Designing a minibinder for a bacterial DinB family protein

The target is a bacterial DinB family protein, with this sequence: MMDLKAIIAGFKRNGAAIEAAYEGVSTEGLRWKPNEKKWSLLEILCHLADEEKRDFRTRVRLTLEGAGDKWPPIDPEGWVTEFRYNEQDLAAVLTRFRDERAESLRWLRSLKKPDWEIAHEHPSLGRMRAGDLLASWAAHDLLHLKQIARTKAMLLAHDLKPFSARYADPSLGD

The starting binder has this sequence: MTEEEELKENGREMVSRLLELGQFDYTERQIKVIDAYYVLIEKAKTNEEFREIYQEFLKEINK

The predicted pose of the binder on its target:
Amino acid sequence: MMDLKAIIAGFKRNGAAIEAAYEGVSTEGLRWKPNEKKWSLLEILCHLADEEKRDFRTRVRLTLEGAGDKWPPIDPEGWVTEFRYNEQDLAAVLTRFRDERAESLRWLRSLKKPDWEIAHEHPSLGRMRAGDLLASWAAHDLLHLKQIARTKAMLLAHDLKPFSARYADPSLGD
Amino acid sequence: MTEEEELKENGREMVSRLLELGQFDYTERQIKVIDAYYVLIEKAKTNEEFREIYQEFLKEINK
Repeated sequence: MMDLKAIIAGFKRNGAAIEAAYEGVSTEGLRWKPNEKKWSLLEILCHLADEEKRDFRTRVRLTLEGAGDKWPPIDPEGWVTEFRYNEQDLAAVLTRFRDERAESLRWLRSLKKPDWEIAHEHPSLGRMRAGDLLASWAAHDLLHLKQIARTKAMLLAHDLKPFSARYADPSLGD
Repeated sequence: MTEEEELKENGREMVSRLLELGQFDYTERQIKVIDAYYVLIEKAKTNEEFREIYQEFLKEINK
């Protein structure tokens, strides 16, 4: 059974946690990349802001509507370069994420007896129920919160050299 | 949009999703699985091939 009220409460809490994670991060720290393949803190936030509307909210809505409409395409990795995520302004991105999350909550609260079993047949991913997408959306917050926390730990370890954070986690040592 | 254009768009999305997964903490083995399946997705030519590759990926990533 989908407990939509609990999911909405989680989105609110996790959205607040995401925003709070950016307090006090320096301009250089925001753009710092752990290596060439990993996102910066700023890129993670841009990704969250774009995924909110362009992926999760849209795809849950279209699936619940049941019209069989093709999902608009997404390109999470490509958007990082296309939209120059690591060059964006933090305050603007925080505002965009906050506003998109608020719209998501408003929309979810407006739903009247949604049928979470309605499914979309994706050509590559197969059958995806609206409830599967909602669960994935809720998990996505937590997975990126973990990523944000790890990235901040790596940034702290980088910035505090020659002191080491190895006592907290050997992988942060050098 | 033509069928060929839709297949290419779907392939790009699948590659992009695999690259996003690479942002998370996976083991060295899982990273190698992600990298290998990225290559397979780039070569696929039909939705049936994409689906088969994705199902095998799910099996391999969870080992």

All structures and changes in binding described here are computed predictions, not measurements.

Round 1. What does Met14His + Arg17Tyr + Asn47Leu do to the starting binder, our first parent?

Result: Predicted affinity falls. In the parent, Met14 in helix 1 rests against the target's Ser124, Arg17 lies near the target's like-charged Arg59, and Asn47 in helix 3 touches the target's Pro123. The variant cannot be placed reliably on the target, and no single substitution can be blamed.

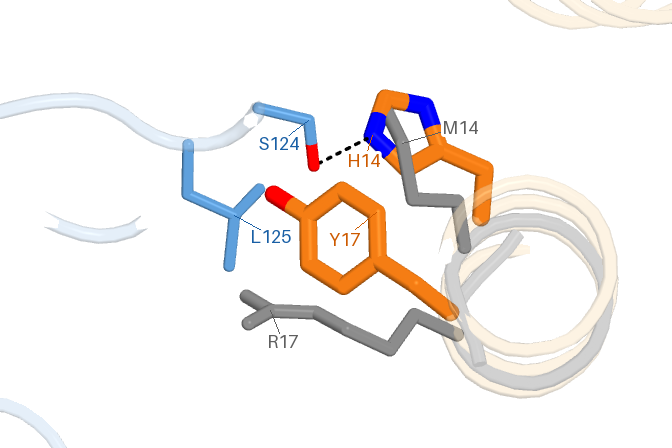
Arg17Tyr and Met14His with target Ser124 and Leu125, showing old side chains in gray, new ones in orange and target residues in blue. In every panel, a dashed line is a polar contact in that particular model; a bond that most other predictions lack is treated as absent in the text.

Round 2. How does Ser16Lys, in helix 1, compare with the parent?

Result: It ranks far worse. The parent's Ser16 hydrogen-bonds to the target's Asp75 and to the backbone of its Glu77. Lysine might seem a good partner for these acidic residues, but no dependable binding pose emerges. A long side chain probably cannot fit where the small hydroxyl sits.

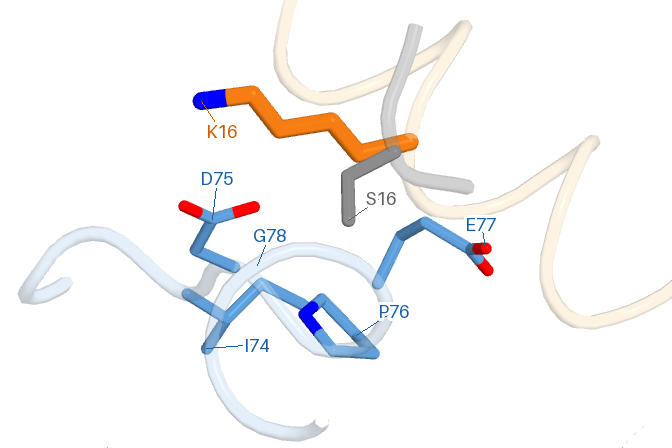
Ser16Lys with target residues Ile74 through Gly78.

Round 3. What follows from Arg17Val + Glu20Ser + Phe24Ser?

Result: The variant scores below the parent. The parent's Glu20, in helix 1, hydrogen-bonds to target His47 and His140, while Phe24, in the following loop, lies against target Leu143 and His144. Shortening these along with Arg17 may remove too much contact surface, but the variant's pose is uncertain and the effects cannot be separated.

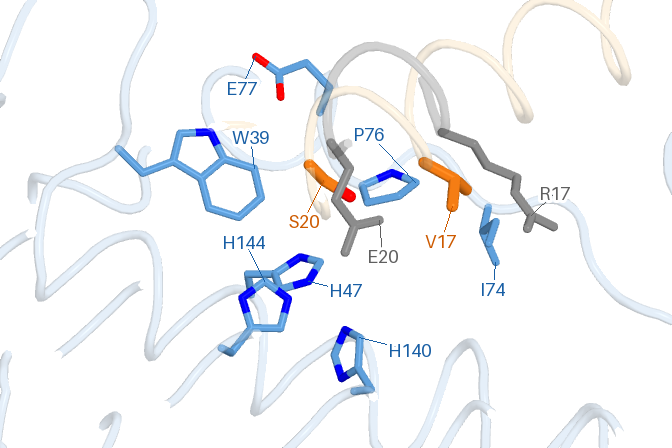
Glu20Ser and Arg17Val with target residues including Trp39, His47, Ile74, His140 and His144.

Round 4. What happens with Phe24Leu?

Result: Predicted affinity rises, and this variant becomes the parent. Leucine keeps the hydrophobic contact with target Leu143 but lets go of His144. Binder Glu13 gains a hydrogen bond to the backbone of target Ile74, and binder Glu20 now touches target Pro76, although hydrogen bonds to target Ser124, His140 and Gln147 disappear. The smaller side chain may let helix 1 settle more comfortably.

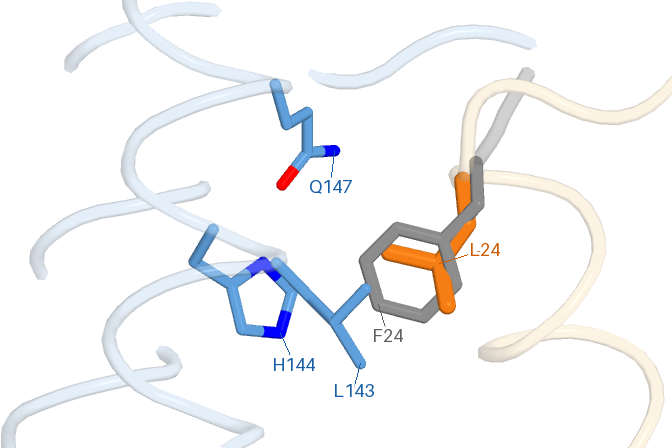
Phe24Leu with target Leu143, His144 and Gln147.

Round 5. Does Val39Glu, in the binder's helix 2, make a difference?

Result: Predicted affinity decreases sharply, and the binder no longer has a well-defined position. Val39 has no lasting contact with the target, so the interface does not explain the drop. Putting a charge in place of a hydrophobic side chain could disturb the binder's own fold.

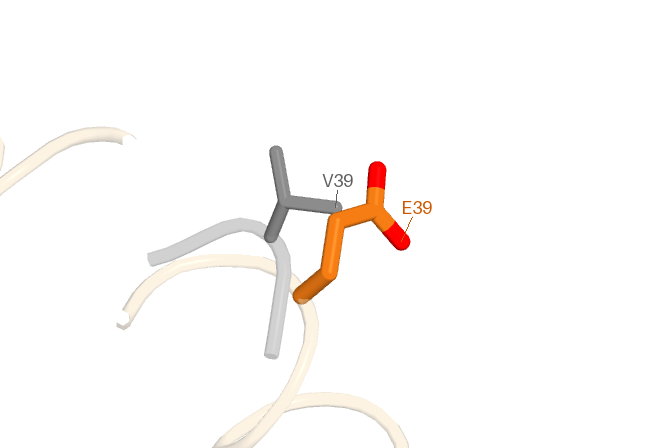
Val39Glu, with no target residue near enough to be shown.

Round 6. What about Ile31Leu, also in helix 2?

Result: This variant ranks better and is carried forward. Neither side chain makes persistent contact with the target, so any benefit is presumably indirect. Leucine generally suits a helix better than isoleucine does and may help support the binding face.

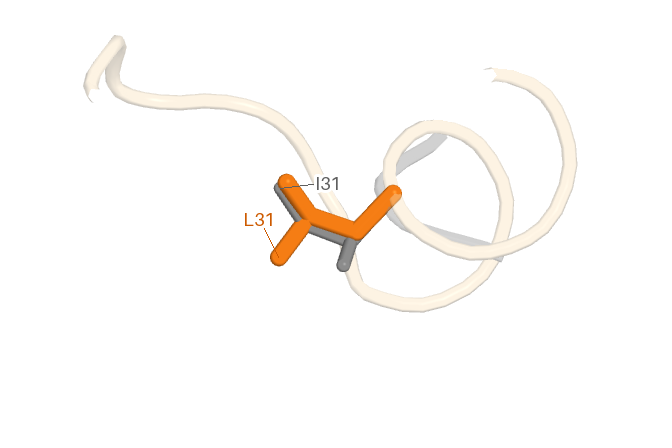
Ile31Leu, with no target residue close enough to draw.

Round 7. How does Glu9Arg + Leu24Ser + Phe50Tyr fare?

Result: It scores far below the parent. The residues replaced all touch the target: Glu9 in helix 1 at Pro73, Leu24 at Leu143, and Phe50 in helix 3 at Ser124. The variant's pose is too uncertain to interpret. Serine at position 24 also appeared in round 3, which hints that a hydrophobic side chain matters there, though neither round isolates it.

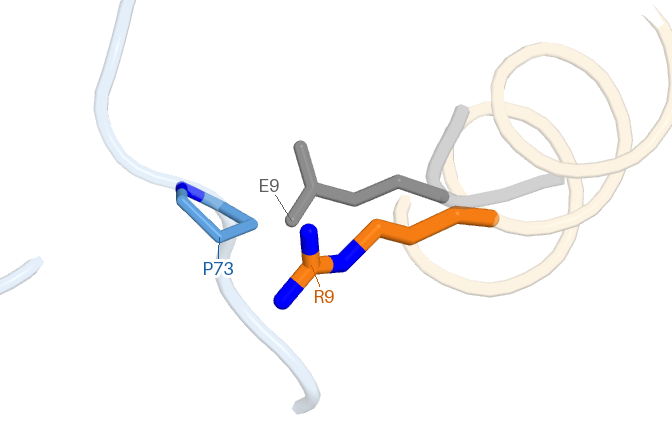
Glu9Arg with target Pro73, the variant overlaid on the parent's pose.

Round 8. What is the effect of Leu19Gly + Asn47Phe + Phe50Gln?

Result: Predicted affinity increases, and all three substitutions pass into the new parent. Phe47 rests on target Pro123, a natural partner for an aromatic ring. It gives up Asn47's hydrogen bond to target Ser124, but Gln50 supplies one where Phe50 could only pack.

In helix 1, Gly19 hardly reaches target Glu77, which Leu19 lay against, and binder Tyr38 now hydrogen-bonds to that glutamate. Binder Arg17 also gains contact with target Ile74, and binder Glu20 a hydrogen bond to target His144. Better matching of polar and nonpolar groups is a plausible reason for the gain, but the credit belongs to the set.

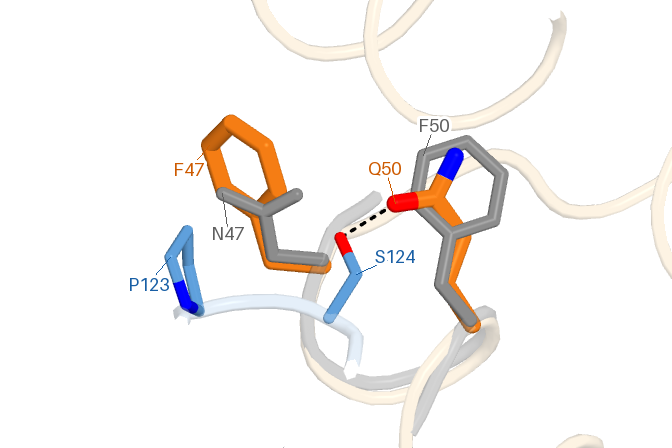
Asn47Phe and Phe50Gln with target Pro123 and Ser124.

Round 9. How does the design respond to Gln23Met, at the end of helix 1?

Result: Predicted affinity falls. Gln23 hydrogen-bonds to the backbone of target Lys37 and Trp39 and lies against Lys38 and Trp39. Methionine is similar in length but has no amide, and it keeps only the packing on Trp39. New contacts elsewhere, including a salt bridge from binder Arg17 to target Glu51, apparently do not compensate.

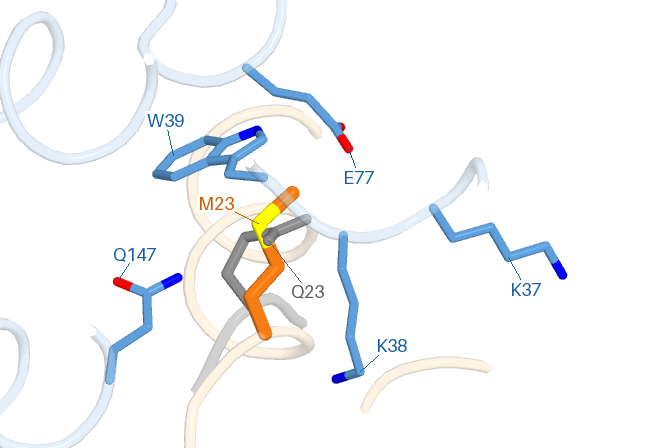
Gln23Met with target Lys37, Lys38, Trp39, Glu77 and Gln147.

Round 10. Where does Gly22Ser, one residue earlier, rank?

Result: It ranks about level with the parent, which is retained. Glycine and serine both just graze target Lys38, so the added hydroxyl seems neither to help nor to obstruct.

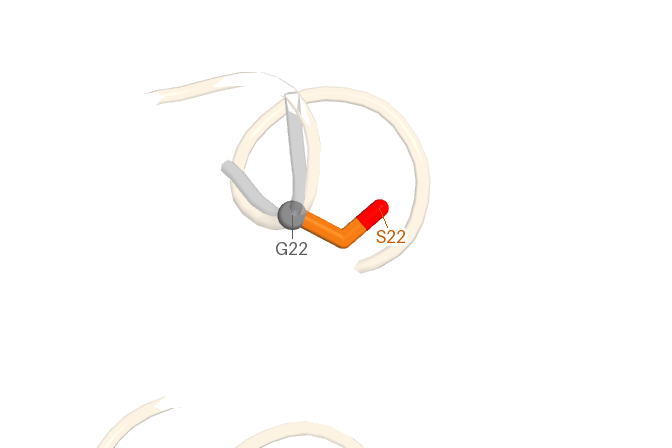
Gly22Ser, with no target residue within drawing range.

Round 11. What does Glu20Ser do by itself?

Result: Predicted affinity is essentially unchanged, and Glu20 stays. The glutamate hydrogen-bonds to target His47, His140 and His144 and touches Trp39 and Pro76, whereas serine keeps only the Pro76 contact. Glu20 also sits near the target's negatively charged Glu51, so repulsion and the cost of shedding water may offset its bonds. This suggests that Glu20Ser alone does not account for round 3.

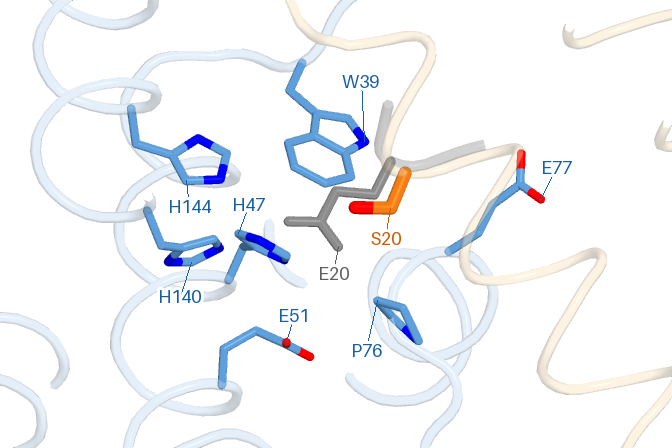
Glu20Ser with target residues including His47, Glu51, Pro76, His140 and His144.

Round 12. What comes of Arg51Ala, in the binder's helix 3?

Result: The variant scores about the same, so the parent stands. Alanine still touches target Ser124 but loses arginine's hydrogen bond to the backbone of target Pro123. That bond may be worth little, or a new one from binder Asn10 to target His122 may make up for it.

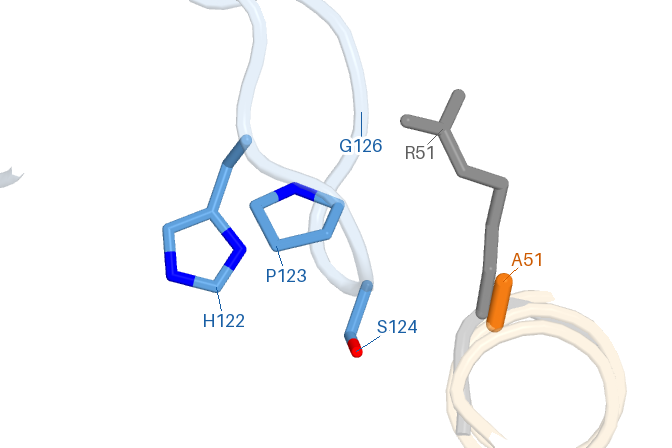
Arg51Ala with target His122, Pro123, Ser124 and Gly126.

Round 13. Where does Met14Tyr leave the design?

Result: Predicted affinity decreases steeply. Met14 nestles against target Ser124 and Leu125, while tyrosine holds no stable contact with the target, and binder Ser16 slips off target Pro76. A flexible hydrophobic chain probably fits here in a way that a rigid ring cannot. The histidine in round 1 is consistent with this, although it came with other substitutions.

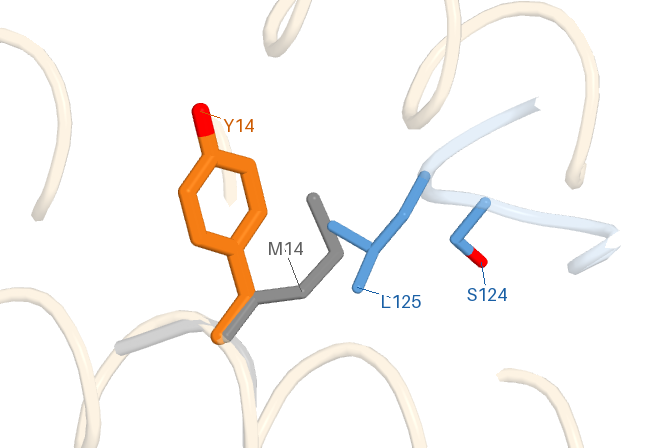
Met14Tyr with target Ser124 and Leu125.

Round 14. How does Glu9Ala + Arg17Leu + Tyr54Trp compare?

Result: Predicted affinity holds roughly steady, and the set is not adopted. Ala9 loses the salt bridge to target Lys70 and the contact with Pro73. Leu17 gives up a salt bridge to target Asp55 and packing on Ile74, but avoids the like charge of Arg59 and reaches Leu125. In helix 3, Trp54 lies against target Leu125 as tyrosine did. Gains and losses may cancel, or each may be small.

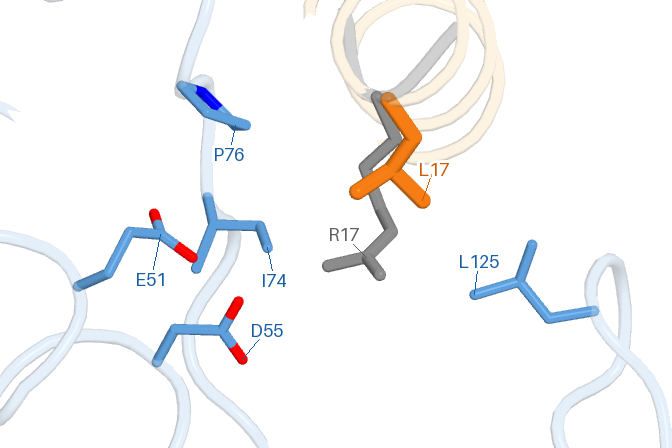
Arg17Leu with target Glu51, Asp55, Ile74, Pro76 and Leu125.

Round 15. What does Ser16Phe bring?

Result: Predicted affinity falls a long way. The ring touches target Asp75, Pro76 and Glu77 but cannot form serine's hydrogen bonds. Binder Glu13 also loses its bond to the backbone of target Ile74, and binder Arg17 its packing on that residue, suggesting that the bulk displaces helix 1.

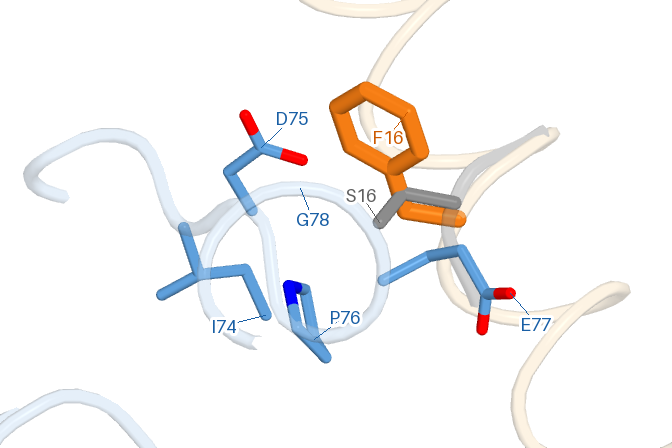
Ser16Phe with target Ile74, Asp75, Pro76, Glu77 and Gly78.

Round 16. And what of Ser16Tyr?

Result: It ranks far worse than the parent. Tyrosine rests on target Pro76 and Glu77, but its hydroxyl restores none of serine's hydrogen bonds, and the same contacts with target Ile74 are lost. Lysine, phenylalanine and tyrosine all point to a site that needs a small side chain with its hydroxyl close to the helix.

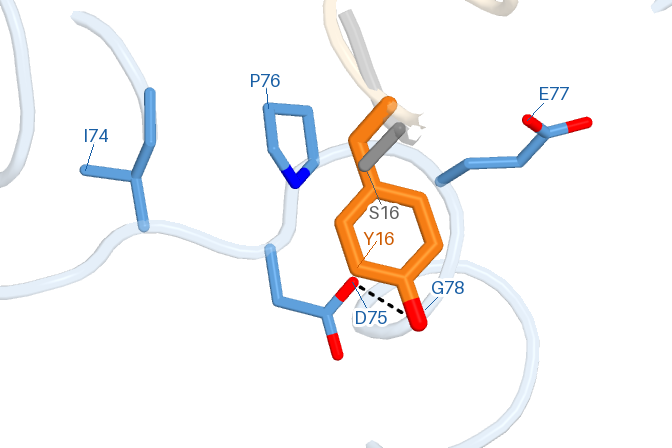
Ser16Tyr with the target stretch from Ile74 to Gly78.

Round 17. What happens with Glu13Ile, in helix 1?

Result: The variant scores below the parent. Glu13 forms a salt bridge with target Arg59 and a hydrogen bond to the backbone of target Ile74. Isoleucine packs against target Pro73 and Ile74 but makes neither polar interaction, and hydrogen bonds from binder Asn10 and Arg51 to target Ser124 and Pro123 also go. Hydrophobic contact seems a poor substitute here.

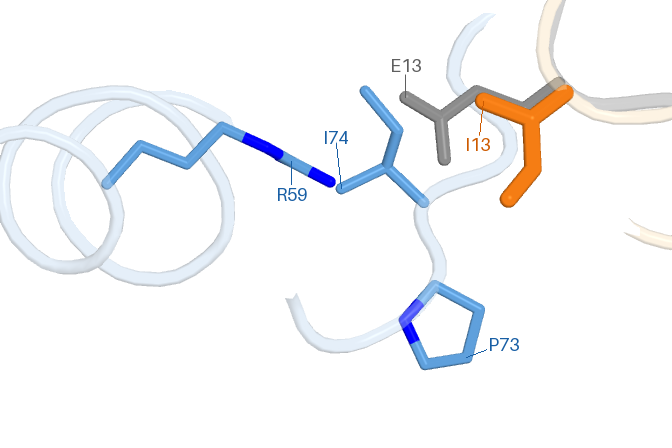
Glu13Ile with target Arg59, Pro73 and Ile74.

The best design overall is the parent from round 8, carrying Leu19Gly + Phe24Leu + Ile31Leu + Asn47Phe + Phe50Gln. It ranks far better than the starting binder, and its interface is modelled with confidence.

Its sequence is: MTEEEELKENGREMVSRLGELGQLDYTERQLKVIDAYYVLIEKAKTFEEQREIYQEFLKEINK

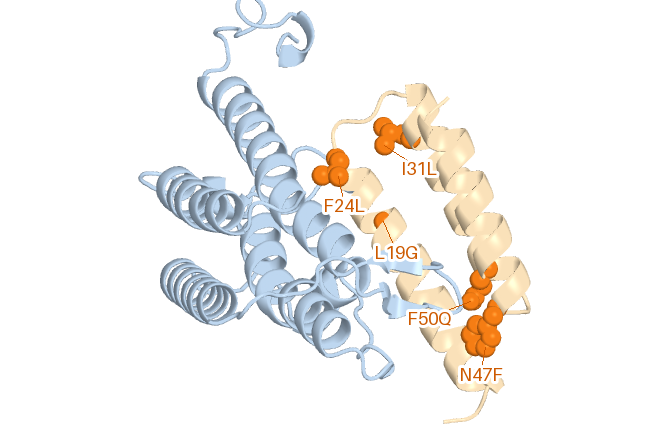
The whole final complex, with the target in pale blue, the binder in pale orange and side chains that differ from the start as orange spheres.

For this target, the predictions favor a binder whose helix 1 carries well-placed polar groups: a small serine at 16 for target Asp75 and Glu77, glutamate at 13 for target Arg59 and the Ile74 backbone, and glutamine at 23 for the backbone of target Lys37 and Trp39. They favor flexible or modestly sized hydrophobic side chains nearby, with Met14 against target Ser124 and Leu125 and Leu24 against target Leu143. In helix 3, Phe47 on target Pro123 and Gln50 bonding to target Ser124 are favored as a set with Gly19. Away from the target, the binder does best with Leu31 and Val39.

Binder positions 20, 22 and 51 appear more forgiving, as do 9, 17 and 54 in the combination of round 14. The predictions argue against large side chains at 16, tyrosine at 14, glutamate at 39, and nonpolar replacements for the hydrogen-bonding residues at 13 and 23.